# Tuning a nanobody against a Pseudomonas GAF domain

The target is a GAF domain protein from Pseudomonas, and the sequence shown may be only one domain of it. The site spans helices, strands and loops, mixing hydrophobic and charged side chains.

Target sequence: MHQPVPPVQYTPPGLDWLELQAINEVEGLSNVLQLVLLLTGLKFAAIGKFNEENWVAYIVNDEMHLGLEPGSTIPNEVAICTKVMQEHTPLIMPRISDDPAYRSHPNVIKFGLQAYISMPIFLINGEFFGTLCATAPYPADVLGNEKTLDSMKLFSRLSGQLLSLNPAHLA

Starting nanobody sequence: QVQLAESGGGLVQPGGSLRLSCSASGGNFDYMLLGWYRQAPGKQRELVASITDFLYDNTNYADSVKGRFTISRDNVEKRVYLEMNNLKPEDTAVYYCNAKENFKDYWGQGTQVTVSS

Here is the predicted structure of the unmutated complex.
Amino acid sequence: MHQPVPPVQYTPPGLDWLELQAINEVEGLSNVLQLVLLLTGLKFAAIGKFNEENWVAYIVNDEMHLGLEPGSTIPNEVAICTKVMQEHTPLIMPRISDDPAYRSHPNVIKFGLQAYISMPIFLINGEFFGTLCATAPYPADVLGNEKTLDSMKLFSRLSGQLLSLNPAHLA
Amino acid sequence: QVQLAESGGGLVQPGGSLRLSCSASGGNFDYMLLGWYRQAPGKQRELVASITDFLYDNTNYADSVKGRFTISRDNVEKRVYLEMNNLKPEDTAVYYCNAKENFKDYWGQGTQVTVSS
């Protein structure tokens, strides 16, 4: 949309348009993760991209000190959210111990996870990118709350919009 | 625990229409994968249509019903619908409402649809 917007939007000194968009993506996604933790009381949140073999951390907010950082990988066979990638529907566990399929999951046991939520992320072109995940070492009844789940859905949509600012994700 | 109840089945002539309804209680309805399956005598249960809120194209249909059937959902009333138009004798089956939450399937008791002249 070139008209009627002026040909030059504000560009801070020393940055080009692509650099500005990349900064806005990262700051926006970081803000999304901070809001997830603030609203849910959870202690870890991340956005990760699925490739053929791994979930790859794209951005992380880690108050649990799990040691994941951008670029860290988890094989698809042991990622908690692999079925979210396969079926494109969320996984919502306010109390993991109530779920027979997940309470014995190797990474649930290894990290002492007690609450878990994962939402699929779609880019603006409709393609699946990965997941918005969050967890805590204690149960979180707030994940059963409809307004909390509605907020997580909006955070997932916003994440997809922010990721779509980076044209490499749309190729 | 999710509980599902179907209604709206019946006998209809070829070319006719029916609307199936399924009410749901329990679970997080807005975040379920919802669907309709059907099973004719002597055949395996097959997916007819499914719907979710997380896809830009949030519906999926079996090839045999595309253009004739429409799935929809009402998150306020916790209901899923199947509008069936231009019905054919091969659509005769028991239709089951399905909900999937955290990858676990829940099923209704089924409602009979019979398409016969």

Residues are numbered sequentially along each chain, not by an antibody scheme. All structures and binding changes here come from computer prediction rather than experiment. Each variant is built from and compared with the best design so far, called the reference. Mutations are always in the nanobody, whose binding loops are CDR1, CDR2 and CDR3.

## The three loops at the interface

Q: What happens when Phe103, in CDR3, is mutated to Tyr?

A: The mutation is predicted to diminish binding greatly. Phe103 nestles against the target's Lys83, Val84, Glu87 and Leu91, whereas the variant cannot be placed reliably on the target. Tyr adds only a hydroxyl, so this spot may lack room or a partner for a polar tip.

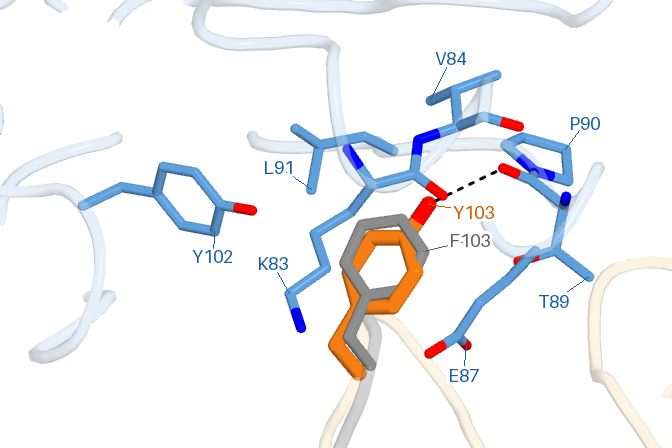
Phe103 to Tyr near target Lys83, Val84, Glu87 and Leu91, with the old side chain gray, the new one orange and the target's residues blue. Dashes in these pictures mark polar contacts in a single prediction; the text follows the consensus of the predictions, so the two can differ.

Q: How does Tyr56 to Gly, in CDR2, fare?

A: Predicted binding is essentially unchanged, and the reference stays. Tyr56 lies against the target's Phe122, Leu123, Ile124 and Gly126, while Gly makes no lasting contact. Nanobody Lys104 gains a salt bridge to target Asp99, so either the ring contributes little or its loss is offset.

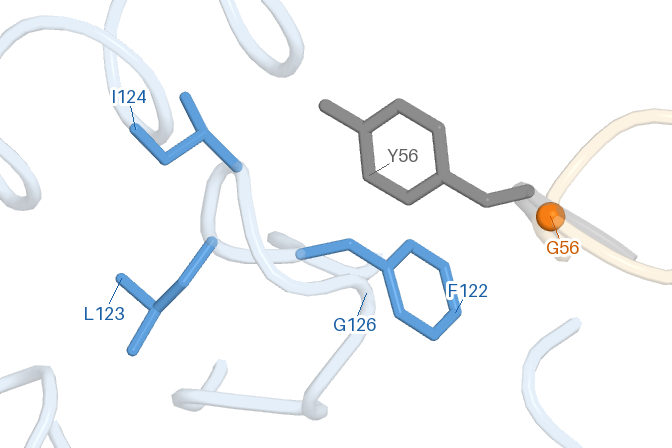
Tyr56 to Gly beside target Phe122, Leu123, Ile124 and Gly126.

Q: What about Leu33 to Lys in CDR1, with Lys100 to Arg and Phe103 to Trp in CDR3?

A: Together they are predicted to diminish binding sharply. In the reference, Leu33 grazes target Thr89, Lys100 forms a salt bridge with target Glu87, and Phe103 fills its niche. No dependable binding arrangement emerges for the variant. The bulkier Trp is a plausible cause, but the mutations cannot be judged separately.

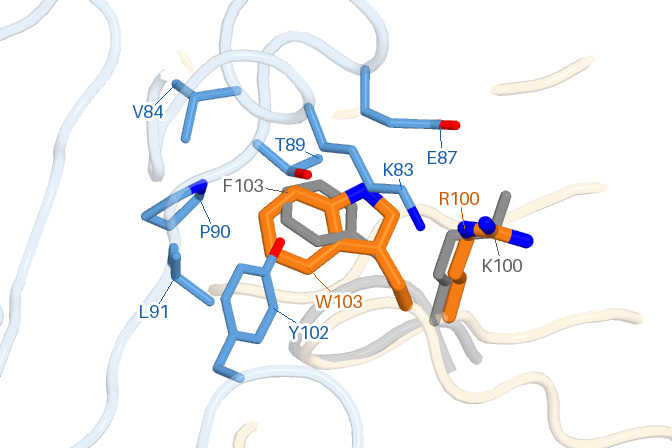
Phe103 to Trp and Lys100 to Arg near target Lys83, Val84, Glu87 and Leu91.

Q: What does Tyr31 to Lys do in CDR1?

A: A large drop in binding is predicted. Tyr31 rests against the target's Pro90, Ile92, Leu149 and Lys153, and hydrogen bonds to Asp150 and the backbone of Leu149 and Asp150. With Lys, the nanobody's position becomes uncertain. A positive charge probably suits this largely hydrophobic pocket poorly.

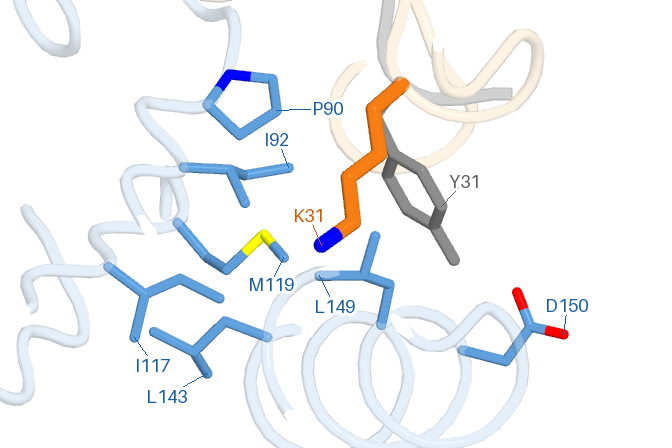
Tyr31 to Lys, laid onto the reference's pose, near target Pro90, Ile92, Met119 and Leu149.

Q: What follows from Phe103 to Pro?

A: This is predicted to diminish binding severely, and no reliable complex is found. Pro lacks the ring's reach toward target Val84 and Leu91, and its constrained backbone may also reshape CDR3.

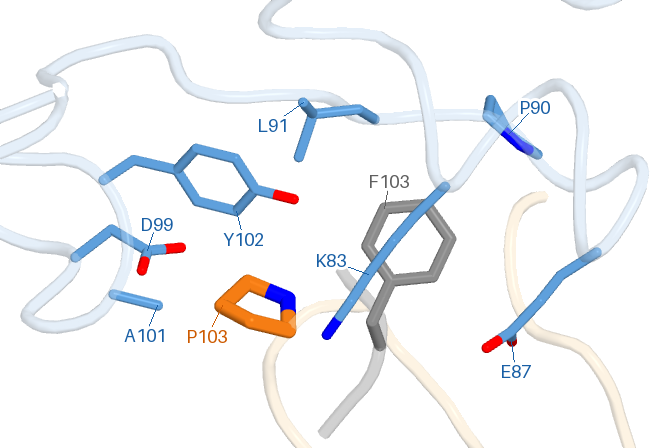
Phe103 to Pro, laid onto the reference's pose, near target Lys83, Glu87, Pro90 and Leu91.

Q: How do Tyr31 to Gln, Leu33 to Ser and Phe103 to Trp act together?

A: The combination is predicted to diminish binding, so the starting design remains the reference. It replaces the ring in the target's Pro90 and Ile92 pocket, shortens the side chain beside target Thr89, and enlarges the ring against target Leu91. The new contacts cannot be established, and no single mutation can be blamed.

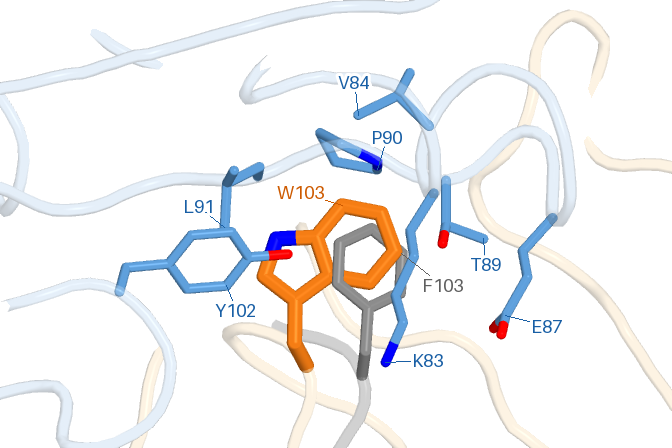
Phe103 to Trp, laid onto the reference's pose, near target Lys83, Val84, Glu87 and Leu91.

## The CDR1 pocket and the CDR3 salt bridge

Q: What is the effect of Tyr31 to Met?

A: It is predicted to boost binding, and this variant becomes the reference. Met gives up Tyr's hydrogen bonds and its contact with target Lys153, keeps target Pro90, Ile92 and Leu149, and reaches target Met119. A flexible, nonpolar chain may fit this pocket more comfortably. Elsewhere, nanobody Lys78 gains a salt bridge to target Glu146 and nanobody Asp53 settles against target Lys153, while Tyr56 leaves target Phe122.

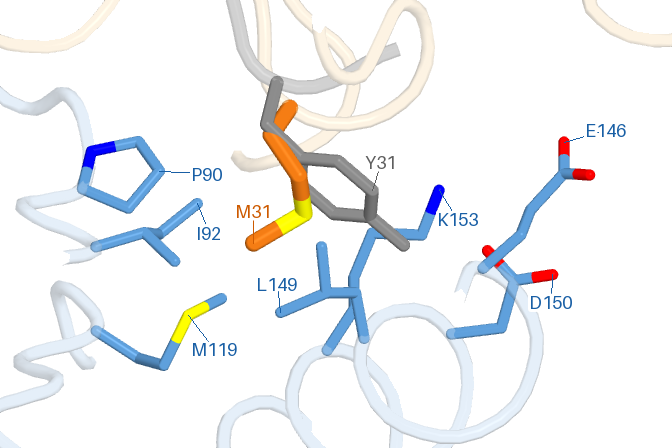
Tyr31 to Met among target Pro90, Ile92, Met119, Leu149 and Lys153.

Q: And Met31 to Phe?

A: Predicted binding diminishes, so Met stays. Phe touches the same hydrophobic residues plus target Lys153. Nanobody Tyr56 regains target Phe122, but nanobody Phe54 loses it, and Asp53 no longer presses against Lys153. The rigid ring may unsettle neighboring CDR2 in this setting.

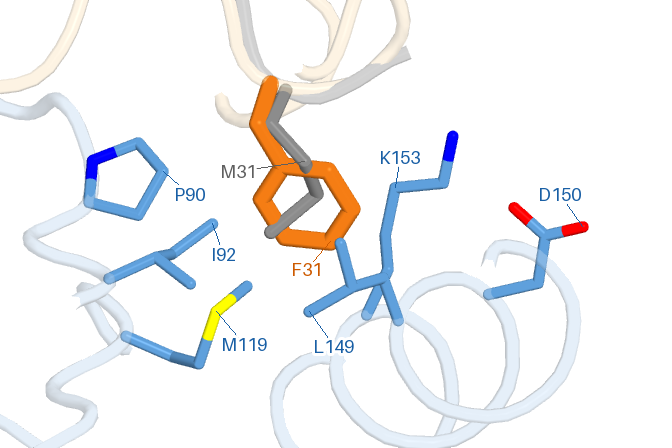
Met31 to Phe among target Pro90, Ile92, Met119, Leu149 and Lys153.

Q: What does Lys100 to Arg do by itself?

A: Arg is predicted to boost binding and is carried forward with Met31. Both side chains form a salt bridge with target Glu87, but Arg's broad charged tip may hold the carboxylate better. Nanobody Asp30 also gains a backbone hydrogen bond with target Lys153, and Tyr56 returns to target Phe122, while Leu33 loses target Thr89. The earlier triple mutant's result therefore probably stems from its other mutations.

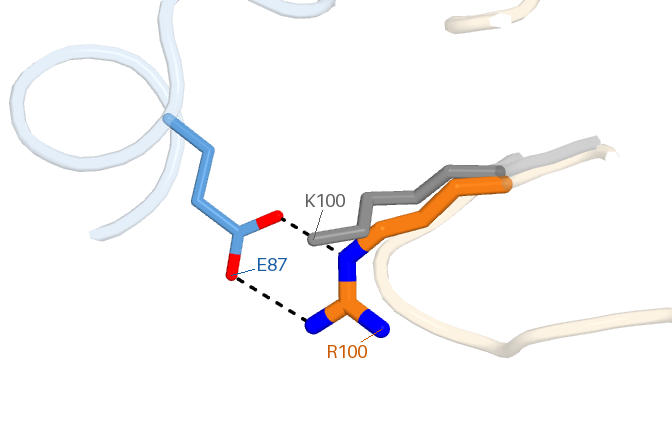
Lys100 to Arg beside target Glu87.

## CDR2 and its neighbors

Q: What comes of Thr52 to Val, in CDR2?

A: Binding is predicted to stay about level, and the reference keeps Thr. Neither of these similarly sized side chains contacts the target steadily. The new hydrogen bond from nanobody Asp30 disappears, suggesting that it matters little.

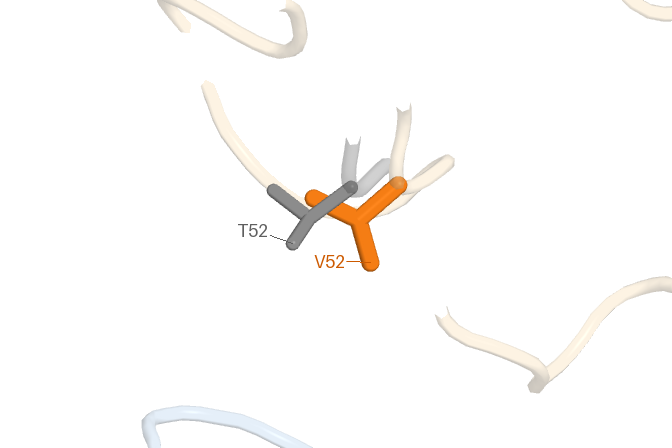
Thr52 to Val, with no target residue close enough to be drawn.

Q: With Arg100 in place, how does Met31 to Tyr fare?

A: Restoring Tyr is predicted to diminish binding. It touches the same target residues as Met and recovers its hydrogen bonds to target Leu149 and Asp150. However, nanobody Asp53 loses a salt bridge with target Arg157, and Asp30 loses its backbone hydrogen bond. Extra hydrogen bonds need not pay off, perhaps because polar groups must shed water to make them.

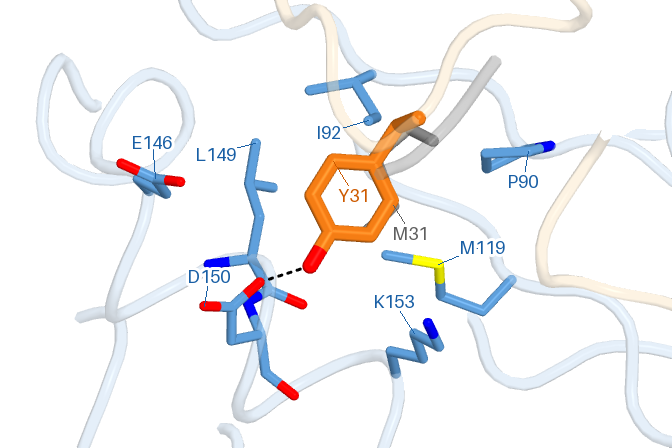
Met31 to Tyr among target Pro90, Ile92, Leu149, Asp150 and Lys153.

Q: What happens with Asp53 to Tyr, in CDR2?

A: The prediction is diminished binding. Asp53 forms salt bridges with target Lys153 and Arg157, plus a backbone hydrogen bond with Arg157. Tyr instead leans on target Pro90, Pro120 and Lys153, while nanobody Phe54 loses Pro90 and Lys153. The ring appears to sacrifice charge pairing and compete with its neighbor.

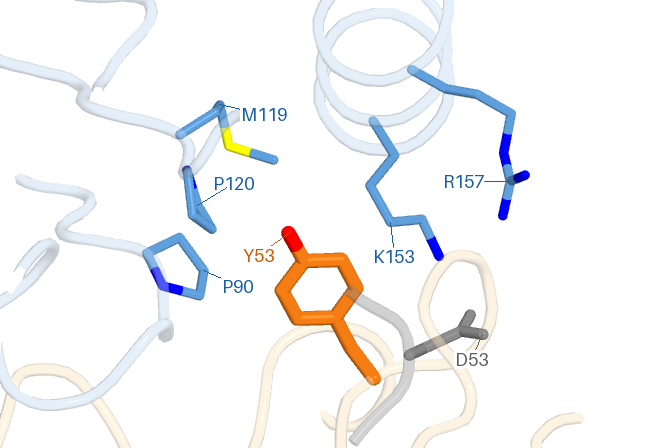
Asp53 to Tyr near target Pro90, Pro120, Lys153 and Arg157.

Q: What about Asp53 to Gly, Phe54 to His and Arg100 to Asp together?

A: They are predicted to diminish binding drastically, leaving no trustworthy placement. Gly removes the charge facing target Lys153 and Arg157. His puts a more polar ring where Phe54 covers target Pro90, Met119 and Pro120, and Asp brings a like charge toward target Glu87. Any of these could contribute.

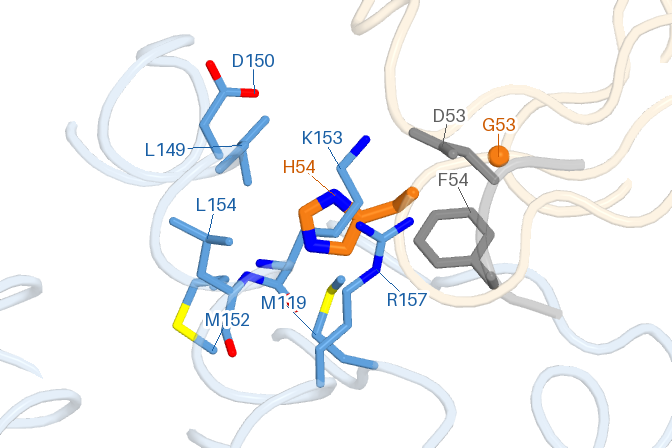
Phe54 to His and Asp53 to Gly, laid onto the reference's pose, near target Met119, Lys153 and Arg157.

Q: How does Tyr56 to Arg compare?

A: Little changes in predicted binding, and Tyr is retained. Tyr56 here touches target Phe122 and Ile124, whereas Arg finds no consistent partner. Since Gly is also tolerated, this position seems to carry little of the interface.

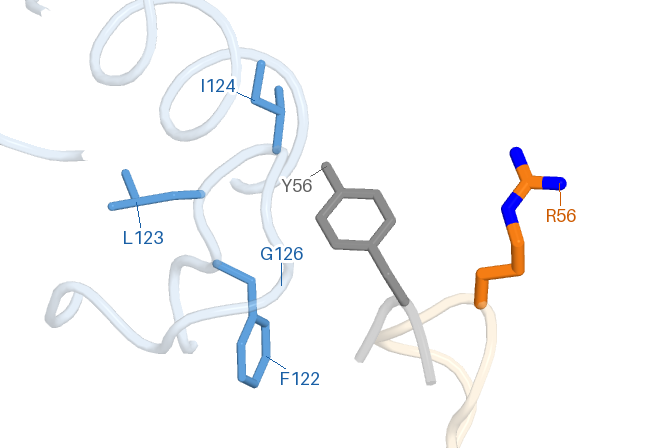
Tyr56 to Arg beside target Phe122, Leu123, Ile124 and Gly126.

Q: What results from Asn28 to Arg and Met31 to Phe in CDR1, with Leu55 to Gly in CDR2?

A: The trio is predicted to boost binding and becomes the reference. Asn28 touches target Leu149, whereas Arg forms salt bridges with target Glu146 and Asp150 and a hydrogen bond to the Glu146 backbone. Phe31 keeps Met's contacts, and Gly55 only brushes target Phe122, against which Leu rests.

Nanobody Asp30 no longer sits close to the like-charged target Glu146, and it trades its backbone hydrogen bond for a salt bridge with target Lys153. Nanobody Thr52 now meets target Thr89. Better charge matching is a plausible explanation, but this variant isolates no mutation, and Phe31 alone is predicted to diminish binding in an earlier setting.

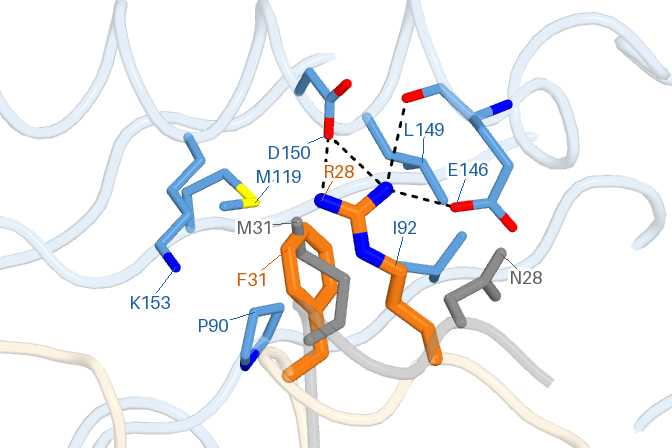
Met31 to Phe and Asn28 to Arg near target Ile92, Glu146, Leu149 and Asp150.

Q: What does Gly55 to Leu do in this setting?

A: Putting Leu back is predicted to diminish binding, so Gly stays. Leu lies against target His88 and Phe122, making more contact than Gly, so the contacts do not explain the result. Gly may let CDR2 bend more easily. The reversal does show that Gly55 contributes to predicted binding alongside Arg28 and Phe31.

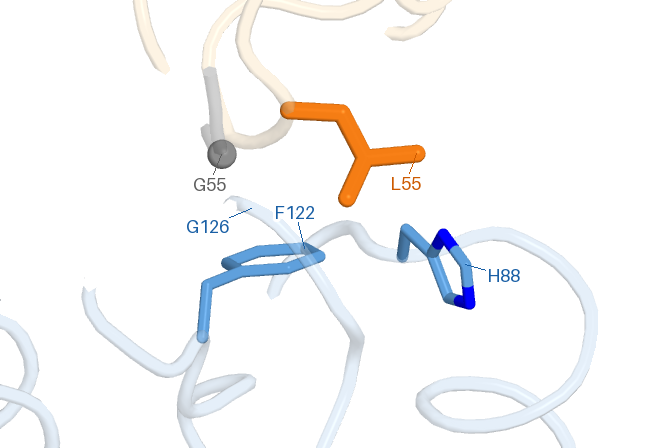
Gly55 to Leu near target His88, Phe122 and Gly126.

## The whole interface

The best design overall carries Asn28 to Arg, Tyr31 to Phe, Leu55 to Gly and Lys100 to Arg. Its interface is modelled with confidence, and it is predicted to bind far better than the starting nanobody.

Final nanobody sequence: QVQLAESGGGLVQPGGSLRLSCSASGGRFDFMLLGWYRQAPGKQRELVASITDFGYDNTNYADSVKGRFTISRDNVEKRVYLEMNNLKPEDTAVYYCNARENFKDYWGQGTQVTVSS

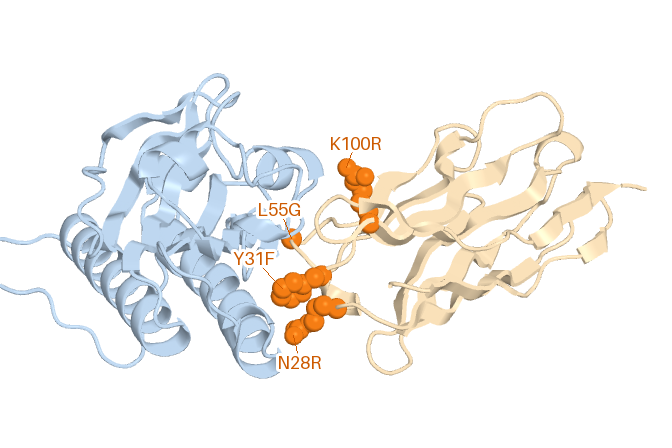
The final complex, with the target pale blue, the nanobody pale orange and side chains that differ from the start as orange spheres.

The predictions favor hydrophobic anchors flanked by complementary charges. Nanobody position 103 wants Phe against target Val84 and Leu91. Position 31 wants a nonpolar side chain among target Pro90, Ile92, Met119 and Leu149: Met does best among single mutations, while Phe serves in company with Arg28 and Gly55. Nanobody Phe54 covers target Pro90, Met119 and Pro120, though it is never mutated alone.

Around these anchors, the predictions favor nanobody Arg100 facing target Glu87, Asp53 facing target Lys153, and Gly at position 55. Arg28 complements target Glu146 and Asp150, although its own contribution is untested. Nanobody positions 52 and 56 tolerate the substitutions tried. The predictions argue against Tyr or Pro at 103, Lys at 31 and Tyr at 53, and against assuming that more contacts make a better design.